# Substitutions in an antibody Fv modelled against an SCP2 domain protein

The target was an SCP2 domain-containing protein from Rhodobacterales, and the sequence used may represent a single domain of it. The site spanned helices and loops, with hydrophobic methionine side chains lying beside polar and charged residues.

Target sequence: MPLTHIAEKIERGLTKVPFEESLKLDCGEDGVIVLQDGMLSRDDVDTDCTIAMSHANLEKLMKGDLNPMTAFMMGKIKVSGDVSIAMRLGQLLKG

Starting Fv: VH: QVQLVQSGAEVKKPGASVKVSCKAFGYTFTDYDIHWVRQAPGQGLEWVGWIDPKEGSTNYAQKFQGRVTMTRDTSISTAYMELSRLRSDDTAVYYCARFDPKHINYAIWGQGTMVTVSS VL: DIQMTQSPSSVSASVGDRVTIACRASESVSNELNWYQQRPGKAPQLLIYAASTLQSGVPSRFSGSGSGTDFTLTINSLQPEDFATYYCQQIAKLPLTFGGGTKLEIK

Binder residues are labelled heavy or light and numbered sequentially along each chain, without an antibody numbering scheme. All structures and outcomes were computed by prediction, and binding was never measured.

In the starting model, heavy Trp50, heavy Phe99, light Leu94 and light Leu96 gathered around target Met74, while heavy Phe99 and Ile104 lay against target Thr70. Heavy Asp33 and Asp52 formed salt bridges with target Lys76, and heavy Glu55 hydrogen-bonded to target Ser54. A script chose the substitutions, applying each round to the best design so far.

## Round 1: heavy I104V and light E32F/I91V

Heavy I104V with light E32F/I91V was predicted to stabilize the complex, and all three substitutions were carried forward. In CDR-L1, light Glu32 had only grazed target Met73, whereas phenylalanine packed against it, pairing an aromatic ring with a nonpolar, sulfur-containing side chain. The shorter heavy Val104 drew back from target Thr70, and the backbone of heavy Pro101 gained a hydrogen bond to that threonine. Light residue 91 remained marginal to target Met73 and Met74. The new aromatic packing was a plausible contributor, but no substitution was tested alone.

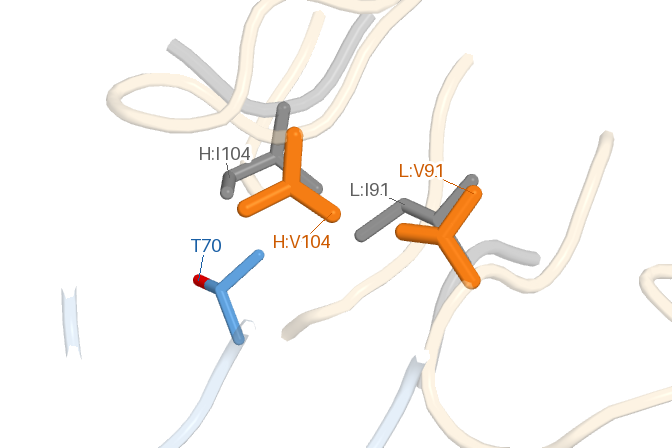
Light I91V and heavy I104V with target Thr70; old side chains are gray, new ones orange and target residues blue. The close-ups each come from a single predicted structure, whose polar contacts are dashed; the description keeps to bonds found in a majority of the models.

## Round 2: heavy W50Y/F99Y and light L96T

In the prediction, heavy W50Y/F99Y with light L96T seemed to hurt binding severely, and the set was discarded. Heavy Trp50 had hydrogen-bonded to the backbone of target Met74 and rested against target Lys76. Heavy Phe99 and light Leu96 had both supplied nonpolar contact to the same methionine. The variant could not be placed reliably on the target, perhaps because hydroxyl-bearing side chains suited these hydrophobic surroundings poorly.

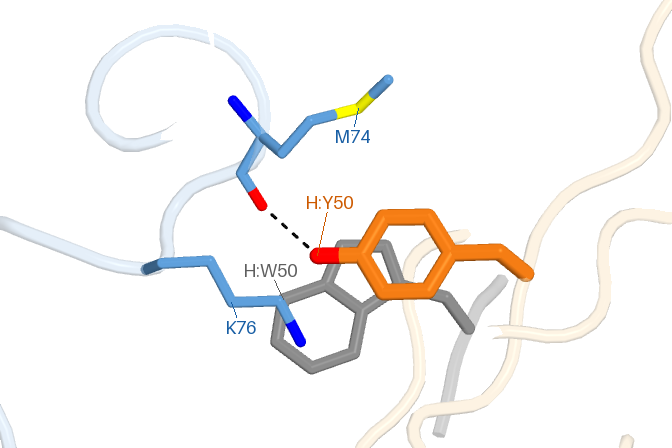
Heavy W50Y with target Met74 and Lys76.

## Round 3: heavy F99Y

Heavy F99Y alone gave a large predicted loss of affinity and was not kept. This CDR-H3 phenylalanine had bridged target Thr70 and Met74, and with tyrosine the binding mode became uncertain. Since the residues differ only by a hydroxyl, the result suggested that the ring tip had either no spare room or no partner for a polar group.

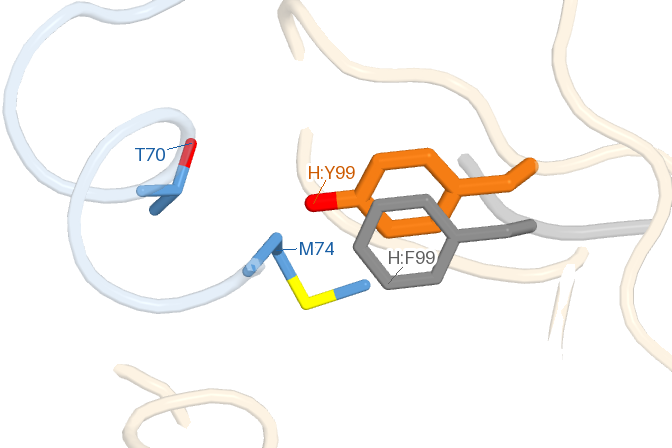
Heavy F99Y with target Thr70 and Met74.

## Round 4: heavy D33Q/F99L/P101T

Against the best design so far, heavy D33Q/F99L/P101T was expected to lose heavily on binding, and it was dropped. Glutamine removed the charge that heavy Asp33 had paired with target Lys76, and leucine replaced the ring lying on target Thr70 and Met74. Threonine replaced heavy Pro101, whose backbone had bonded to target Thr70. No dependable complex emerged, and the effects could not be separated.

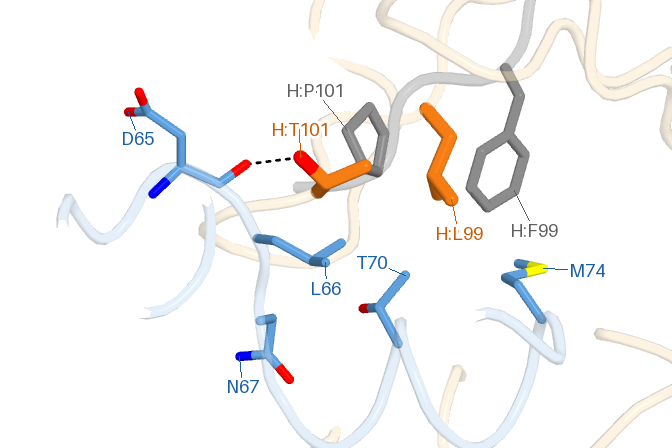
Heavy F99L/P101T with target Asp65, Leu66, Asn67, Thr70 and Met74.

## Round 5: light A92F/L96F

The model suggested that light A92F/L96F left affinity higher than before, and this variant became the best design so far. In CDR-L3, light Phe92 packed against target Met73, which alanine had scarcely reached, and light Phe96 preserved the leucine's contact with target Met74.

The binder also shifted on the target. Heavy Pro101 met target Leu66 and exchanged its hydrogen bond to target Thr70 for a backbone-to-backbone bond with target Asn67. The backbone of heavy Asp31 bonded to target Lys60. Meanwhile, heavy Trp50 lost its hydrogen bond to target Met74, and heavy Glu55 moved off target Ala56. The gain may have reflected aromatic packing on the methionines, the new orientation, or both.

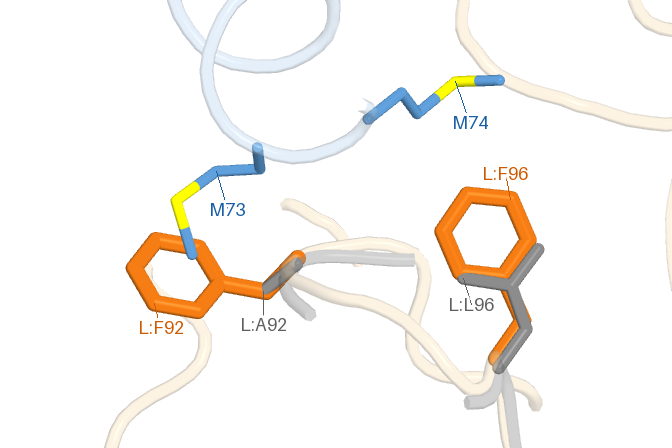
Light A92F/L96F with target Met73 and Met74, the old binder superimposed on the new pose.

## Round 6: heavy F99Y

Heavy F99Y, repeated in the new background, was predicted to destabilize the complex greatly and was rejected. Heavy Phe99 had still contacted target Thr70 and Met74, and tyrosine again left the complex poorly defined. The shift in orientation had apparently done nothing to accommodate the hydroxyl.

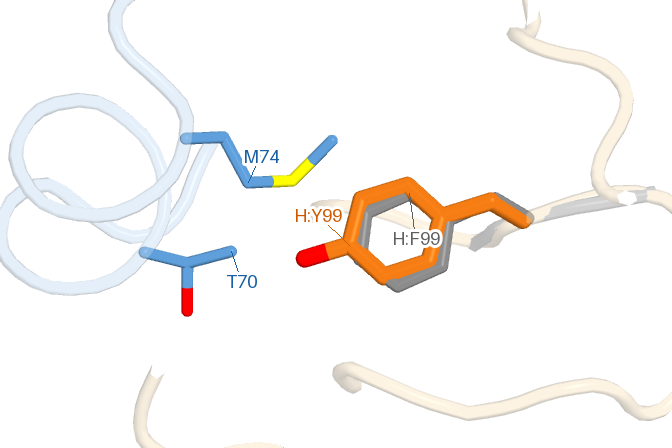
Heavy F99Y with target Thr70 and Met74, the variant superimposed on the earlier design's pose.

## Round 7: heavy K54L

Heavy K54L seemed to help modelled binding and was carried forward. The CDR-H2 lysine had packed against target Ala56, whereas leucine only brushed it, so the contacts did not explain the gain. Removing a positive charge from a loop that engaged target Lys76 was one possible, untested reason.

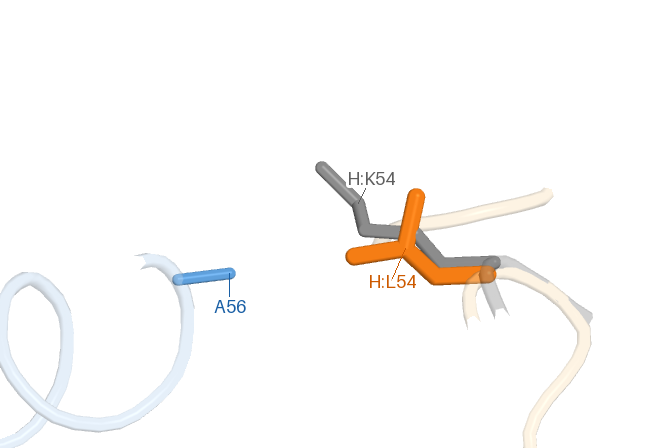
Heavy K54L with target Ala56.

## Round 8: heavy L54F and light F32L

Heavy L54F with light F32L produced a steep fall in predicted affinity, and neither was retained. Heavy Phe54 restored packing against target Ala56. Light Phe32 had by this stage settled against target Asn67 and Met69, and leucine there held no persistent contact. Loss of the ring's reach was the more visible explanation, although a penalty from the bulkier heavy residue 54 could not be excluded.

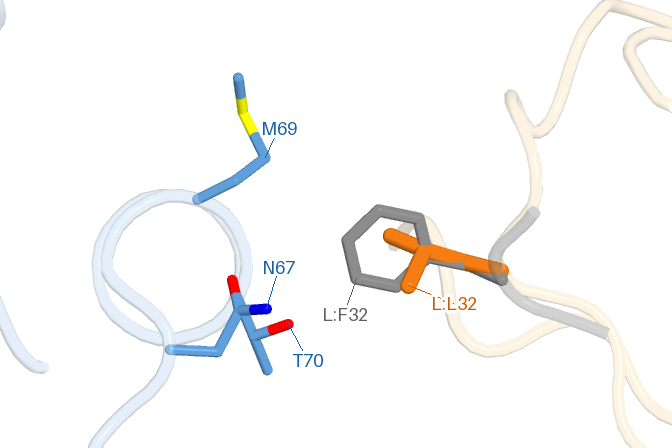
Light F32L with target Asn67, Met69 and Thr70.

## Round 9: heavy P101G

Heavy P101G was predicted roughly to tie on binding with the best design so far, which therefore kept its proline. Glycine gave up the packing against target Leu66 but preserved the backbone hydrogen bond with target Asn67, and heavy Lys102 gained a backbone-to-backbone bond with target Asp65. The added main-chain pairing may have offset the missing side chain.

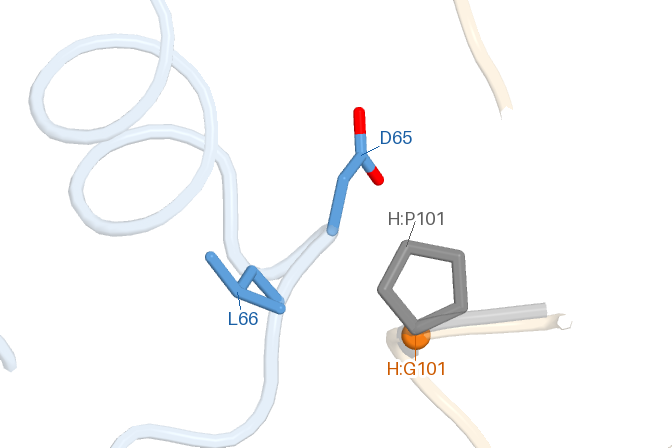
Heavy P101G with target Asp65 and Leu66.

## Round 10: light L94F

The model suggested that light L94F left affinity far lower than before, so leucine stayed. Light Leu94 had contacted target Met74, and phenylalanine reached both this residue and target Met73. However, light Lys93 lost its packing against target Met73, as did light Phe96 against target Met74. The larger ring appeared to gain its contact by crowding out its neighbours.

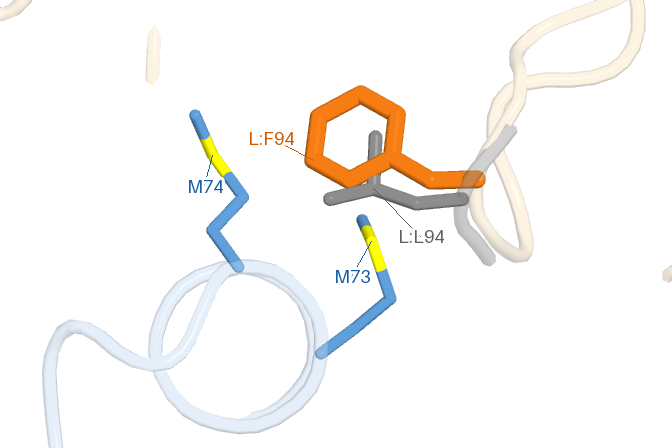
Light L94F with target Met73 and Met74.

## Round 11: heavy S57L/F99A/Y106F

Heavy S57L/F99A/Y106F was computed to destabilize the complex markedly and was set aside. Heavy Leu57 reached target Lys76, which serine had not, and heavy Asp52 and Leu54 gained packing against target Lys76 and Ala56, respectively. Heavy residue 106 made no lasting contact in either form. Heavy Ala99 lost the hold on target Thr70 and Met74, while heavy Val104 and light Phe32 both left target Asn67. Gains at the edge probably could not repay losses at the centre.

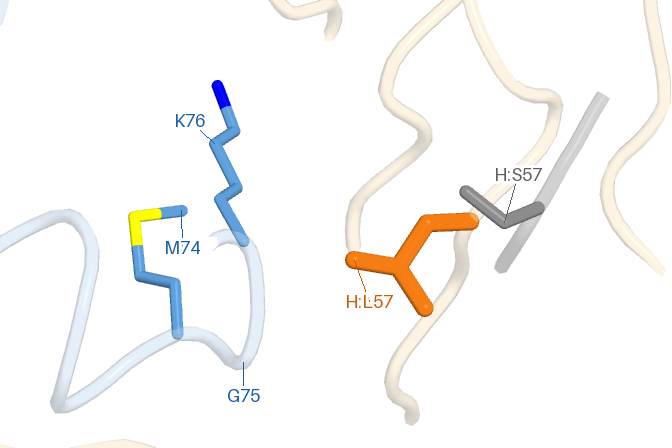
Heavy S57L with target Met74, Gly75 and Lys76.

## Round 12: heavy E55T/P101N

Heavy E55T/P101N seemed to hurt predicted binding badly and was not adopted. Threonine, shorter than glutamate and uncharged, lost the hydrogen bond to target Ser54. Heavy Asn101 kept the proline's contacts with target Leu66 and Asn67. This pointed to heavy Glu55 as useful, although asparagine could have carried a cost of its own, such as greater loop flexibility.

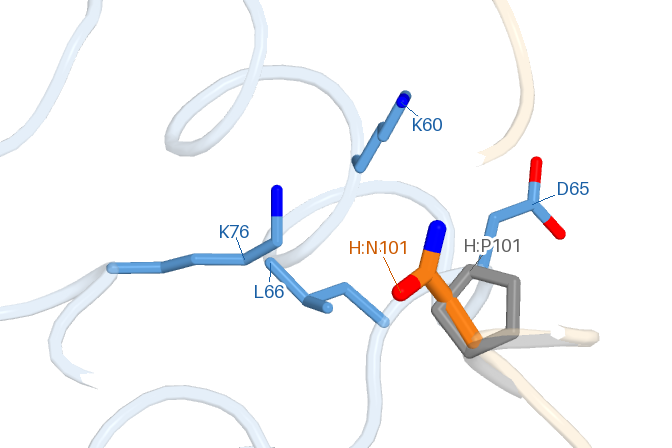
Heavy P101N with target Lys60, Asp65, Leu66 and Lys76.

## Round 13: light F92E

Light F92E caused a large loss of predicted affinity and was discarded. Light Phe92 had by now retained only a glancing contact with target Met73, yet the glutamate variant had no reliable binding mode. So slight a contact did not account for the result. A carboxylate may have been costly to place near the methionines, where it would have had less access to water.

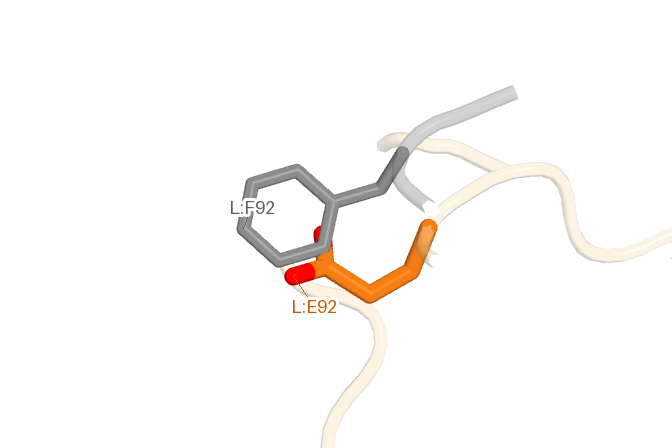
Light F92E, with no target residue near enough to be drawn.

## Round 14: heavy D31Q/K102H/V104H

Heavy D31Q/K102H/V104H was expected to bind far less well than the best design so far and was rejected. The backbone of heavy Asp31 had bonded to target Lys60, heavy Lys102 had lain against target Asp65, and heavy Val104 against target Asn67 and Thr70. The variant's placement was too uncertain to interpret. Histidine may have been too bulky in place of valine, or a poorer neighbour than lysine for the aspartate.

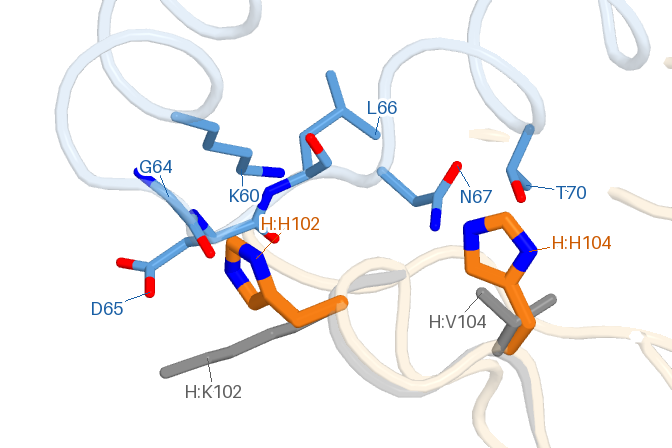
Heavy K102H/V104H with target Lys60, Gly64 to Asn67 and Thr70, the variant superimposed on the earlier design's pose.

## Round 15: heavy F99G

According to the model, heavy F99G left affinity much lower, and phenylalanine was retained. Glycine lost the ring's contacts with target Thr70 and Met74. Heavy Asp33 and His35 now touched that methionine, and heavy Trp50 regained its bond to the methionine's backbone. However, heavy Val104 came away from target Asn67 and Thr70, and heavy Asp31 lost its bond to target Lys60. The ring thus appeared to support contacts well beyond its own.

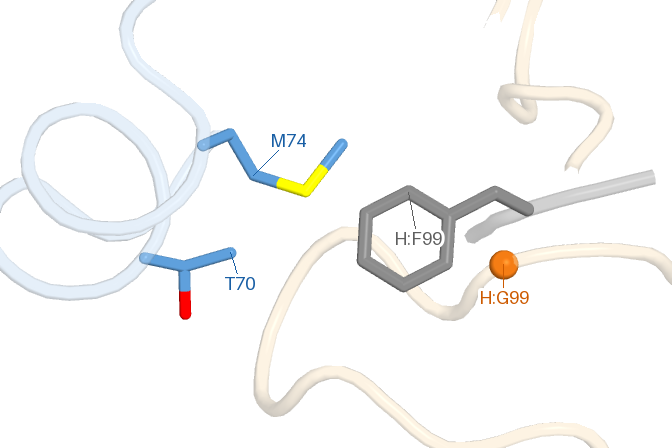
Heavy F99G with target Thr70 and Met74.

## Round 16: heavy F99V/P101T/V104H

Heavy F99V/P101T/V104H was predicted to destabilize the complex severely and was dropped. Together, the replaced CDR-H3 residues had covered target Leu66, Asn67, Thr70 and Met74, and no trustworthy arrangement was found for the variant. Valine was probably too short to stand in for heavy Phe99, though the other substitutions may also have contributed.

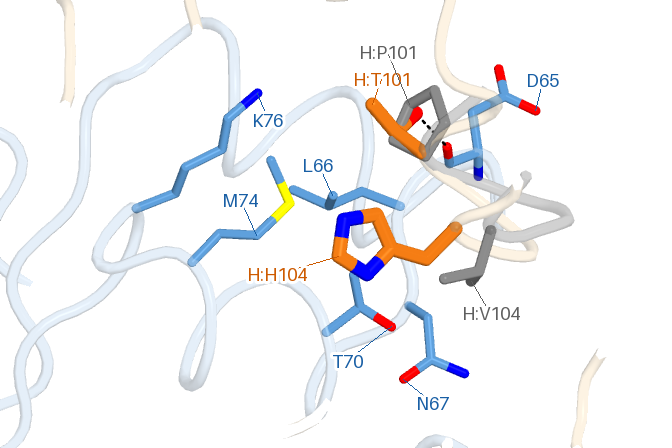
Heavy P101T/V104H with target Asp65 to Asn67, Thr70, Met74 and Lys76.

## Round 17: heavy F99Y and light L94Y

Heavy F99Y with light L94Y seemed to hurt computed binding greatly, and the pair was not kept. Both original side chains had rested on target Met74, and the variant could not be positioned with confidence. The result agreed with the earlier penalties for a hydroxyl at heavy position 99 and a ring at light position 94.

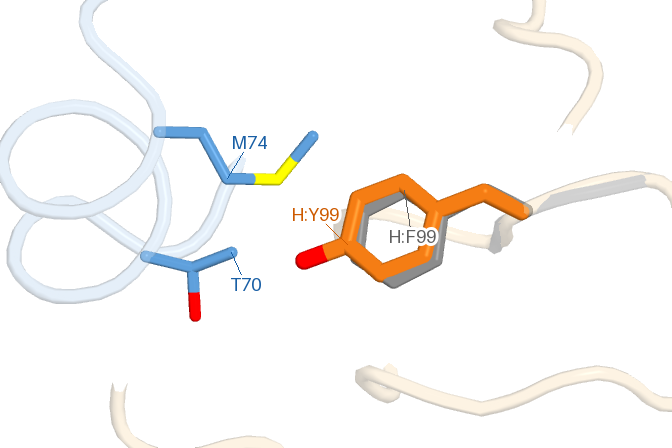
Heavy F99Y with target Thr70 and Met74, the variant superimposed on the earlier design's pose.

## Final design and target preferences

The best design overall came from round 7 and carried heavy K54L/I104V and light E32F/I91V/A92F/L96F. It was predicted to bind far better than the starting Fv, and its interface was modelled with confidence.

Final Fv: VH: QVQLVQSGAEVKKPGASVKVSCKAFGYTFTDYDIHWVRQAPGQGLEWVGWIDPLEGSTNYAQKFQGRVTMTRDTSISTAYMELSRLRSDDTAVYYCARFDPKHVNYAIWGQGTMVTVSS VL: DIQMTQSPSSVSASVGDRVTIACRASESVSNFLNWYQQRPGKAPQLLIYAASTLQSGVPSRFSGSGSGTDFTLTINSLQPEDFATYYCQQVFKLPFTFGGGTKLEIK

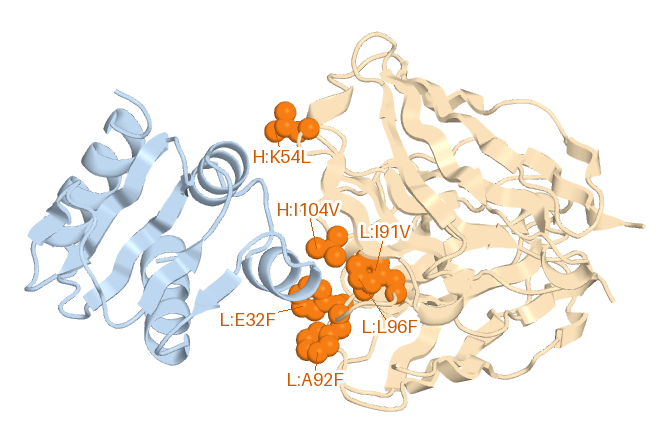
The final complex, with the target in pale blue, the binder in pale orange and side chains that differ from the start as orange spheres.

The predictions favored a closely fitted, nonpolar surface around target Met74, formed by heavy Trp50 and Phe99 with light Leu94 and Phe96. Heavy position 99 called for phenylalanine, since every variant that replaced it fared far worse, and light position 94 was better served by leucine than by a ring. Phenylalanines at light positions 32 and 92, near target Met69 and Met73, were also favored, although each arrived with other substitutions.

Around this core, the favored design kept acidic heavy Asp33 and Asp52 for target Lys76, and heavy Glu55 for a hydrogen bond to target Ser54. It paired the CDR-H3 backbone with target Asn67, for which either proline or glycine served at heavy position 101. It also had a compact valine at heavy position 104 and leucine in place of lysine at heavy position 54. The predictions argued against removing or hydroxylating the ring of heavy Phe99, enlarging light Leu94, placing a negative charge at light position 92, and trading central packing for peripheral contacts.